Side-chain changes in a minibinder against an IPExxxVDY family protein

The target was an IPExxxVDY family protein from a Bacteroidales bacterium, or possibly one domain of it. Its binding site comprised a helix and neighbouring loop and strand residues, and was addressed by a helical minibinder of 63 residues.

Target sequence: MSSINLIHLKQRKSHKLEGTHELPFALIAISCSESLLKTVWNINNKLNINLKEFETSIQLKENPNVFFPVFSDHSTSDVVFYNLIPNKSSNNLLVKELPRIDFIFELSGEIKKTEIVSIIKELKQIQGIVAAIEIEADRIKRKSAFIQL

Starting binder sequence: MELTERQKRLLKAVAALRKRYGKEFPQFENLYVLLRAAIASGKEYDLDVMEELMEELAEEAER

Initially, the binder's second and third helices surrounded target Trp41, also reaching Leu37, Lys38 and Val40 on the same target helix and the loop residues Ser35 and Lys52. All structures, and every verdict on whether a mutation helped, hurt or left binding unchanged, came from computation rather than measurement. Each design was made from, and compared with, the current lead, and all mutations were in the binder.

Changing leucine 34 to isoleucine and leucine 53 to valine was predicted to weaken binding greatly. Both leucines had packed against target Trp41, with Leu34 also meeting Val40, and the variant could not be placed reliably. Beta-branched side chains may have fitted poorly around the indole ring.

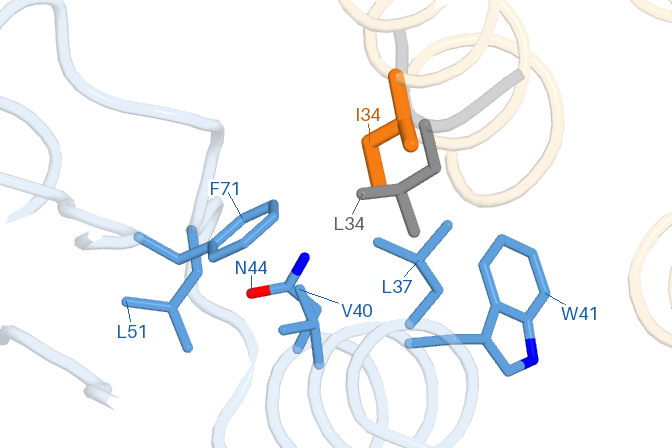
Leucine 34 to isoleucine, overlaid on the earlier pose near target Val40 and Trp41, with the old side chain gray, the new orange and target residues blue. In every panel, a dashed line is a polar contact in that particular model; the text follows the consensus of the predictions, so the two can differ.

Valine 49 to asparagine scored far below the current lead. Val49, in the third helix, had rested against target Lys38, and the new binding arrangement was uncertain. An amide probably suited the lysine's hydrocarbon stem less well.

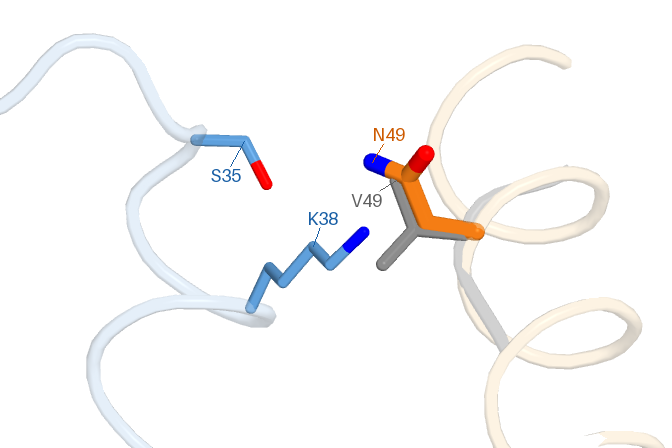
Valine 49 to asparagine, overlaid on the earlier pose near target Ser35 and Lys38.

With leucine 34 to phenylalanine and valine 49 to isoleucine, the modelled interaction became much weaker. No dependable complex emerged. Both mutations added bulk, against target Val40 and Trp41 and against Lys38 respectively, so either might have caused crowding.

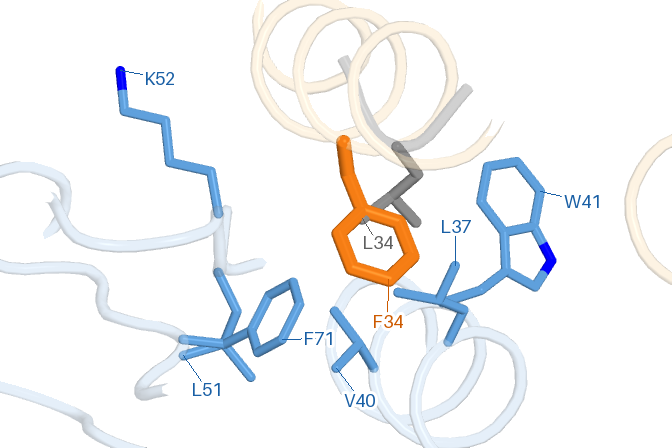
Leucine 34 to phenylalanine, overlaid on the earlier pose near target Val40 and Trp41.

Alanine 38 to glutamine was predicted to be strongly deleterious. This second-helix alanine had only grazed target Leu37, and the variant's placement was doubtful. There may have been no room for a long polar side chain.

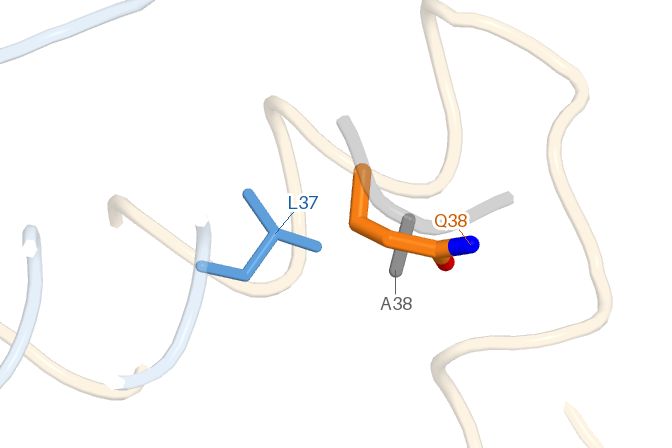
Alanine 38 to glutamine beside target Leu37.

The design combining leucine 31 to tyrosine with methionine 50 to alanine was inferior by the score. Leu31 had lain against target Trp41 and Met50 against Leu37. Without a trustworthy model of the variant, the effects of enlarging one and shortening the other remained unclear.

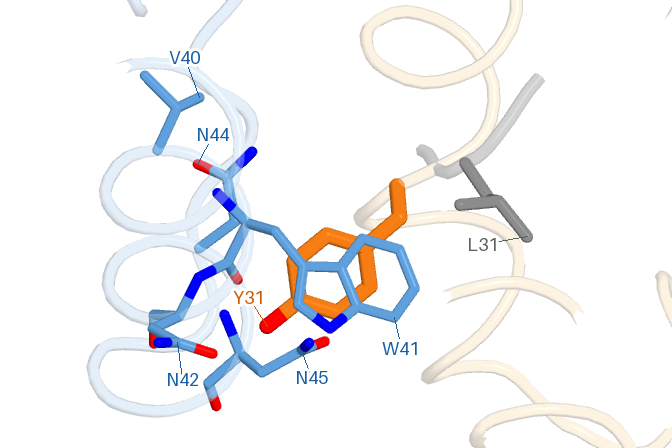
Leucine 31 to tyrosine, overlaid on the earlier pose near target Trp41, Asn44 and Asn45.

Asparagine 30 to glutamine was predicted to strengthen binding. Asn30, in the second helix, had contacted target Trp41, whereas Gln30 lay against Asn44 and hydrogen-bonded to the backbone of Ile49. The extra methylene apparently brought the amide within reach of the target loop. This design became the current lead.

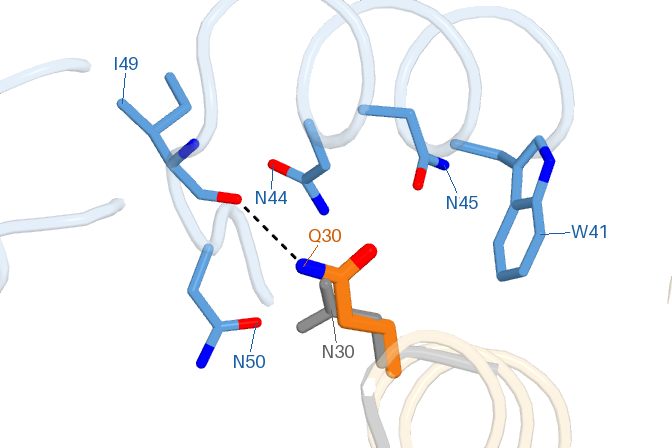
Asparagine 30 to glutamine near target Trp41, Asn44 and Ile49.

Glutamate 24 to aspartate was predicted to be neutral and was not retained. Neither residue, in the first helix, made lasting contact with the target, and the charge was conserved.

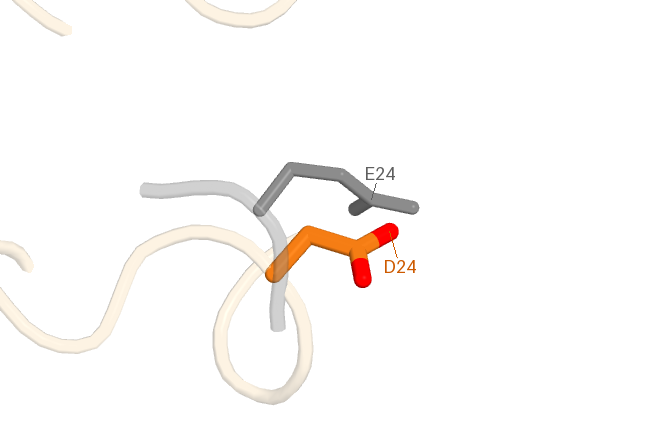
Glutamate 24 to aspartate, with no target residue close enough to draw.

Arginine 36 to methionine, together with alanine 40 to serine, scored far below the current lead. Neither original residue had consistently touched the target, so the contacts offered no explanation. The variant had no reliable placement, perhaps because the binder's second helix was disturbed.

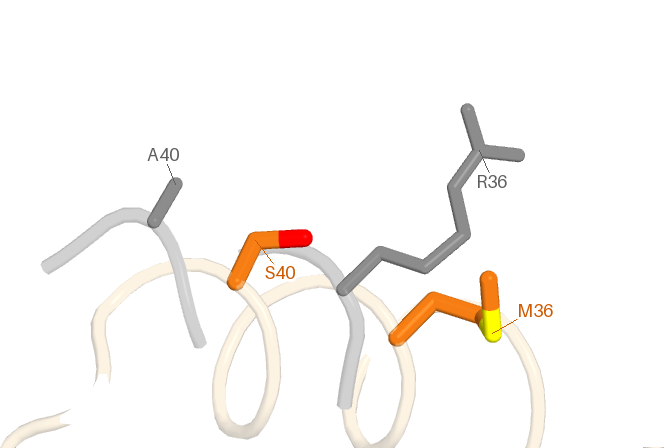
Arginine 36 to methionine and alanine 40 to serine, overlaid on the earlier pose with no target residue nearby.

Tyrosine 45 to phenylalanine weakened the modelled interaction. Both rings, in the third helix, packed against target Ser35. The lost hydroxyl may have suited this polar surface, although the contacts did not show why.

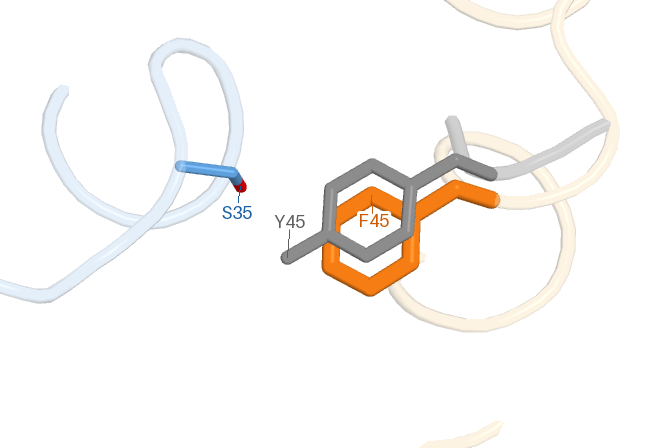
Tyrosine 45 to phenylalanine beside target Ser35.

Valine 33 to asparagine with tyrosine 45 to aspartate proved far superior by the score. Asn33 kept the valine's contact with target Lys52, while Asp45 lost the contact with Ser35. Elsewhere, binder Leu34 and Ala37 gained packing against target Phe71, suggesting that the second helix had settled closer to that strand residue. Neither mutation could be credited separately, and both entered the current lead.

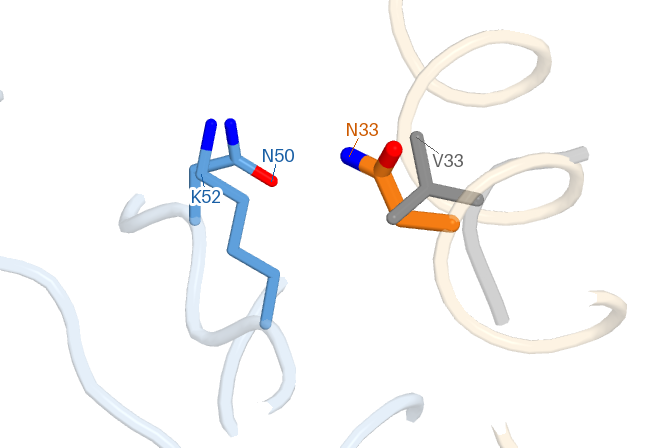
Valine 33 to asparagine near target Asn50 and Lys52.

Alanine 37 to aspartate and leucine 57 to lysine were jointly predicted to be highly deleterious. Like the alanine, Asp37 touched target Glu53 and Phe71, but it brought its negative charge close to the glutamate's, which was probably repulsive. Lys57 still met Trp41, now placing a charged residue at a hydrophobic contact, and binder Leu34 lost Phe71.

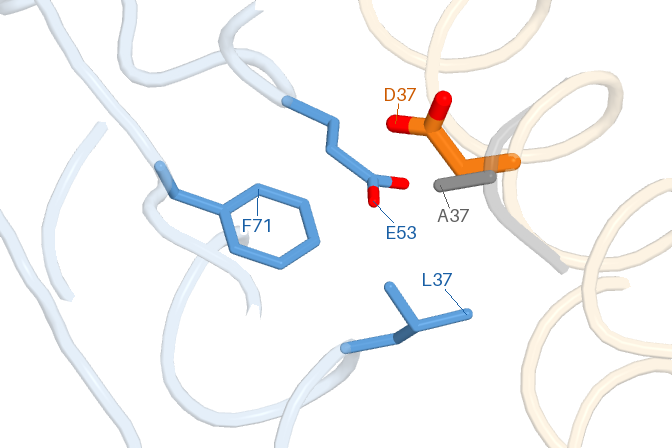
Alanine 37 to aspartate near target Glu53 and Phe71.

The modelled interaction grew stronger with alanine 13 to valine and methionine 50 to valine. Position 13, in the first helix, stayed clear of the target. Val50 only brushed target Leu37, where the methionine had packed, but binder Val49 gained that contact, while Leu34 lost Phe71. Repacking around Leu37 or within the binder might have explained the gain. Both mutations were carried into the current lead.

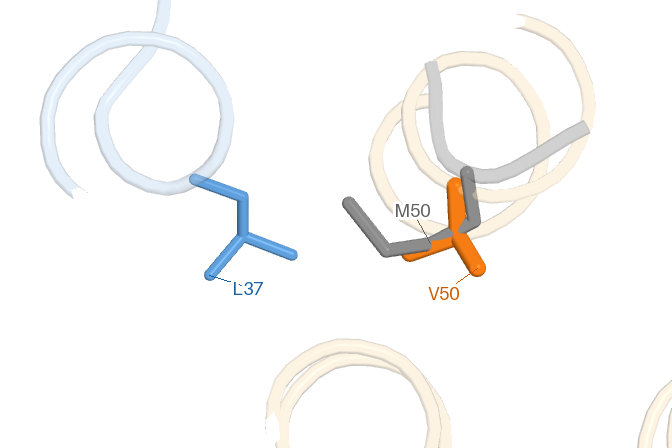
Methionine 50 to valine beside target Leu37.

Valine 49 to leucine scored about level with the current lead and was not adopted. Both side chains packed against target Leu37 and Lys38. Binder Ala37 gained Leu37 but lost Glu53, while Gln30 lost target Asn44 and Leu53 lost Lys38. Given the earlier asparagine result, hydrophobic character seemed more important here than exact size.

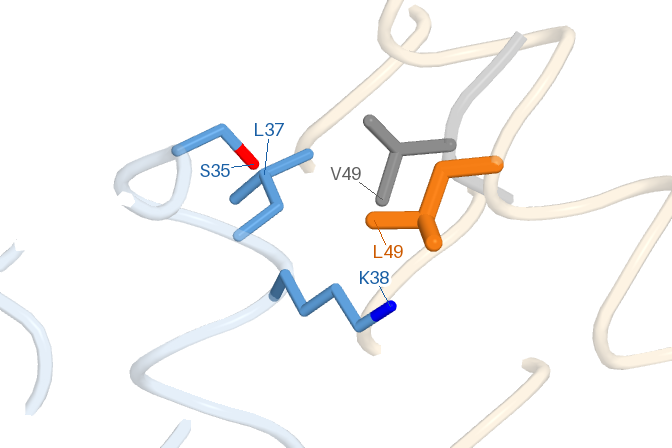
Valine 49 to leucine near target Leu37 and Lys38.

Leucine 31 to phenylalanine, paired with alanine 37 to serine, was predicted to weaken binding sharply. Phe31 remained against target Trp41, and Ser37 kept the alanine's contact with Phe71 while hydrogen-bonding to Glu53. The ring may have fitted badly, or the hydroxyl may have been costly to bury, but the contacts did not settle this.

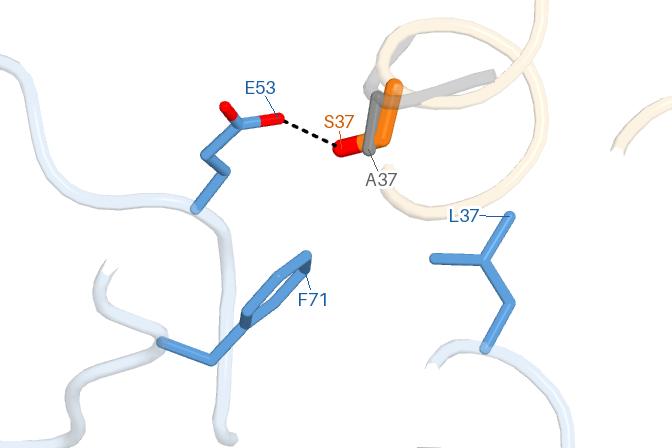
Alanine 37 to serine near target Glu53 and Phe71.

A design carrying leucine 34 to tryptophan and aspartate 46 to leucine was far inferior by the score. Leu34 had fitted against target Val40 and Trp41, and Asp46, in the third helix, against Leu37. The variant could not be positioned with confidence, plausibly because the indole was too large.

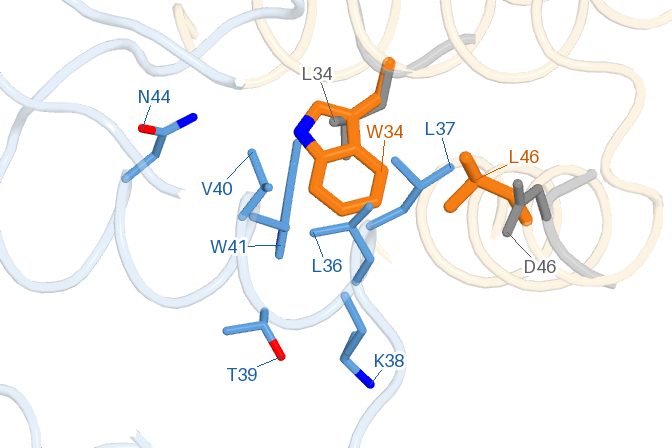
Leucine 34 to tryptophan and aspartate 46 to leucine, overlaid on the earlier pose near target Leu37, Val40 and Trp41.

Glutamine 30 to methionine with leucine 53 to isoleucine left predicted binding essentially unchanged, and the current lead stood. In that lead Gln30 touched target Trp41 and Asn44, whereas Met30 touched Trp41 and Asn50. Ile53 preserved the leucine's packing on Lys38 and Trp41. Unless the effects cancelled, position 30 did not require an amide, and position 53 tolerated beta-branching.

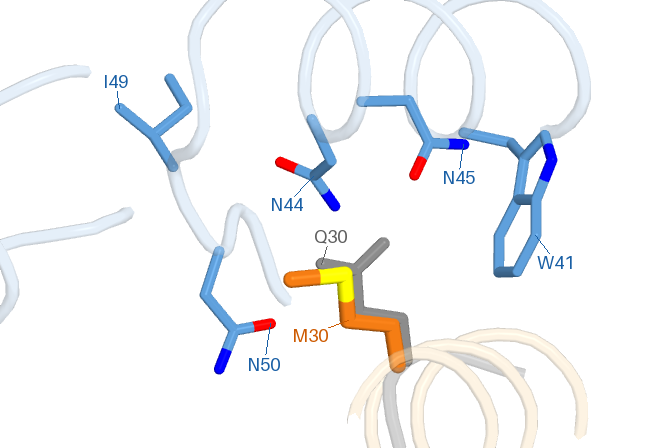
Glutamine 30 to methionine near target Trp41, Asn44 and Asn50.

Leucine 31 to glutamine made the modelled interaction far weaker. The leucine had simply packed on target Trp41. Gln31 touched Trp41 and Asn44 and hydrogen-bonded to the Trp41 backbone, Asn44 and Asn45, but binder Leu57 lost the tryptophan. The new bonds apparently did not repay the loss of hydrophobic packing.

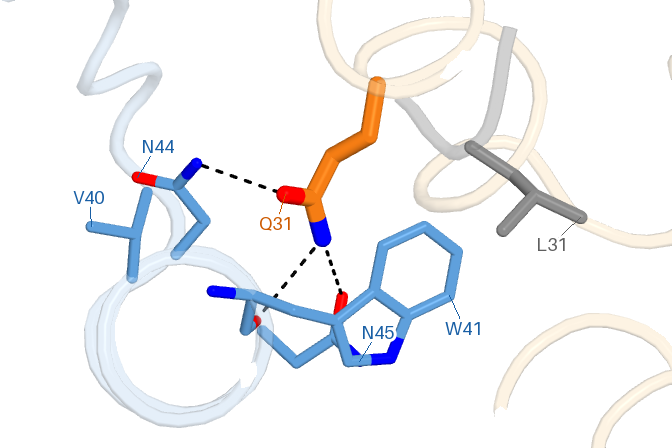
Leucine 31 to glutamine near target Trp41, Asn44 and Asn45, with the old binder overlaid on the new pose.

Leucine 34 to phenylalanine, on its own, scored far below the current lead. The ring kept target Val40 and Trp41 and added Leu37, and binder Gln30 gained a hydrogen bond to Asn44. However, binder Val49 lost Leu37 and Leu53 lost Lys38, suggesting that the ring displaced the third helix. Together with the earlier variants here, this pointed to a space shaped for leucine.

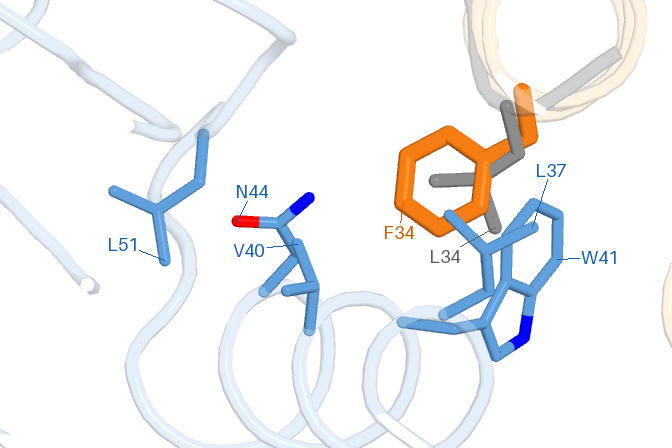
Leucine 34 to phenylalanine near target Leu37, Val40 and Trp41.

The best design overall carried alanine 13 to valine, asparagine 30 to glutamine, valine 33 to asparagine, tyrosine 45 to aspartate and methionine 50 to valine. It scored far above the starting binder, and its interface was predicted with confidence.

Its sequence was: MELTERQKRLLKVVAALRKRYGKEFPQFEQLYNLLRAAIASGKEDDLDVVEELMEELAEEAER

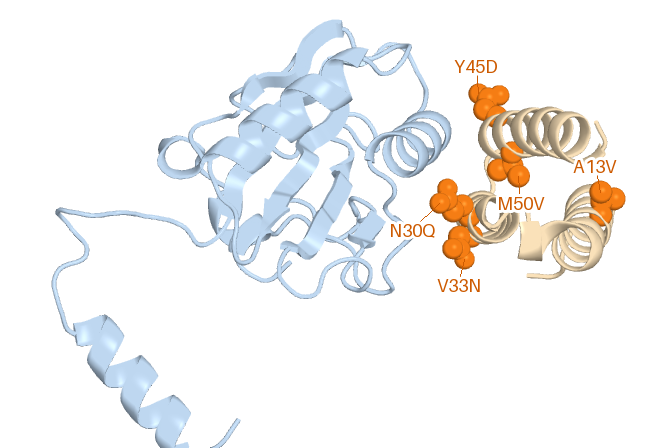
The whole final complex, with the target pale blue, the binder pale orange and side chains that differ from the start as orange spheres.

The predictions favored an aliphatic cradle for target Trp41, formed by binder Leu31, Leu34, Leu53 and Leu57, with isoleucine apparently acceptable at 53. At its edge, Gln27 touched the tryptophan and hydrogen-bonded to target Asn45, and position 30 did best with a long, uncharged side chain. Target Leu37 and Lys38 preferred valine or leucine at binder position 49, with Asp46 also against Leu37. Binder Asn33 met target Lys52, while alanine appeared best at 37, facing target Glu53 and Phe71, and at 38.

The predictions disfavored phenylalanine at binder position 34, glutamine at 31 or 38, and asparagine at 49. On evidence from paired mutations only, they also argued against aromatic rings at 31, tryptophan at 34, aspartate or serine at 37, lysine at 57, and altering Arg36 and Ala40 together. Extra hydrogen bonds did not improve predicted binding when packing around the target helix was lost.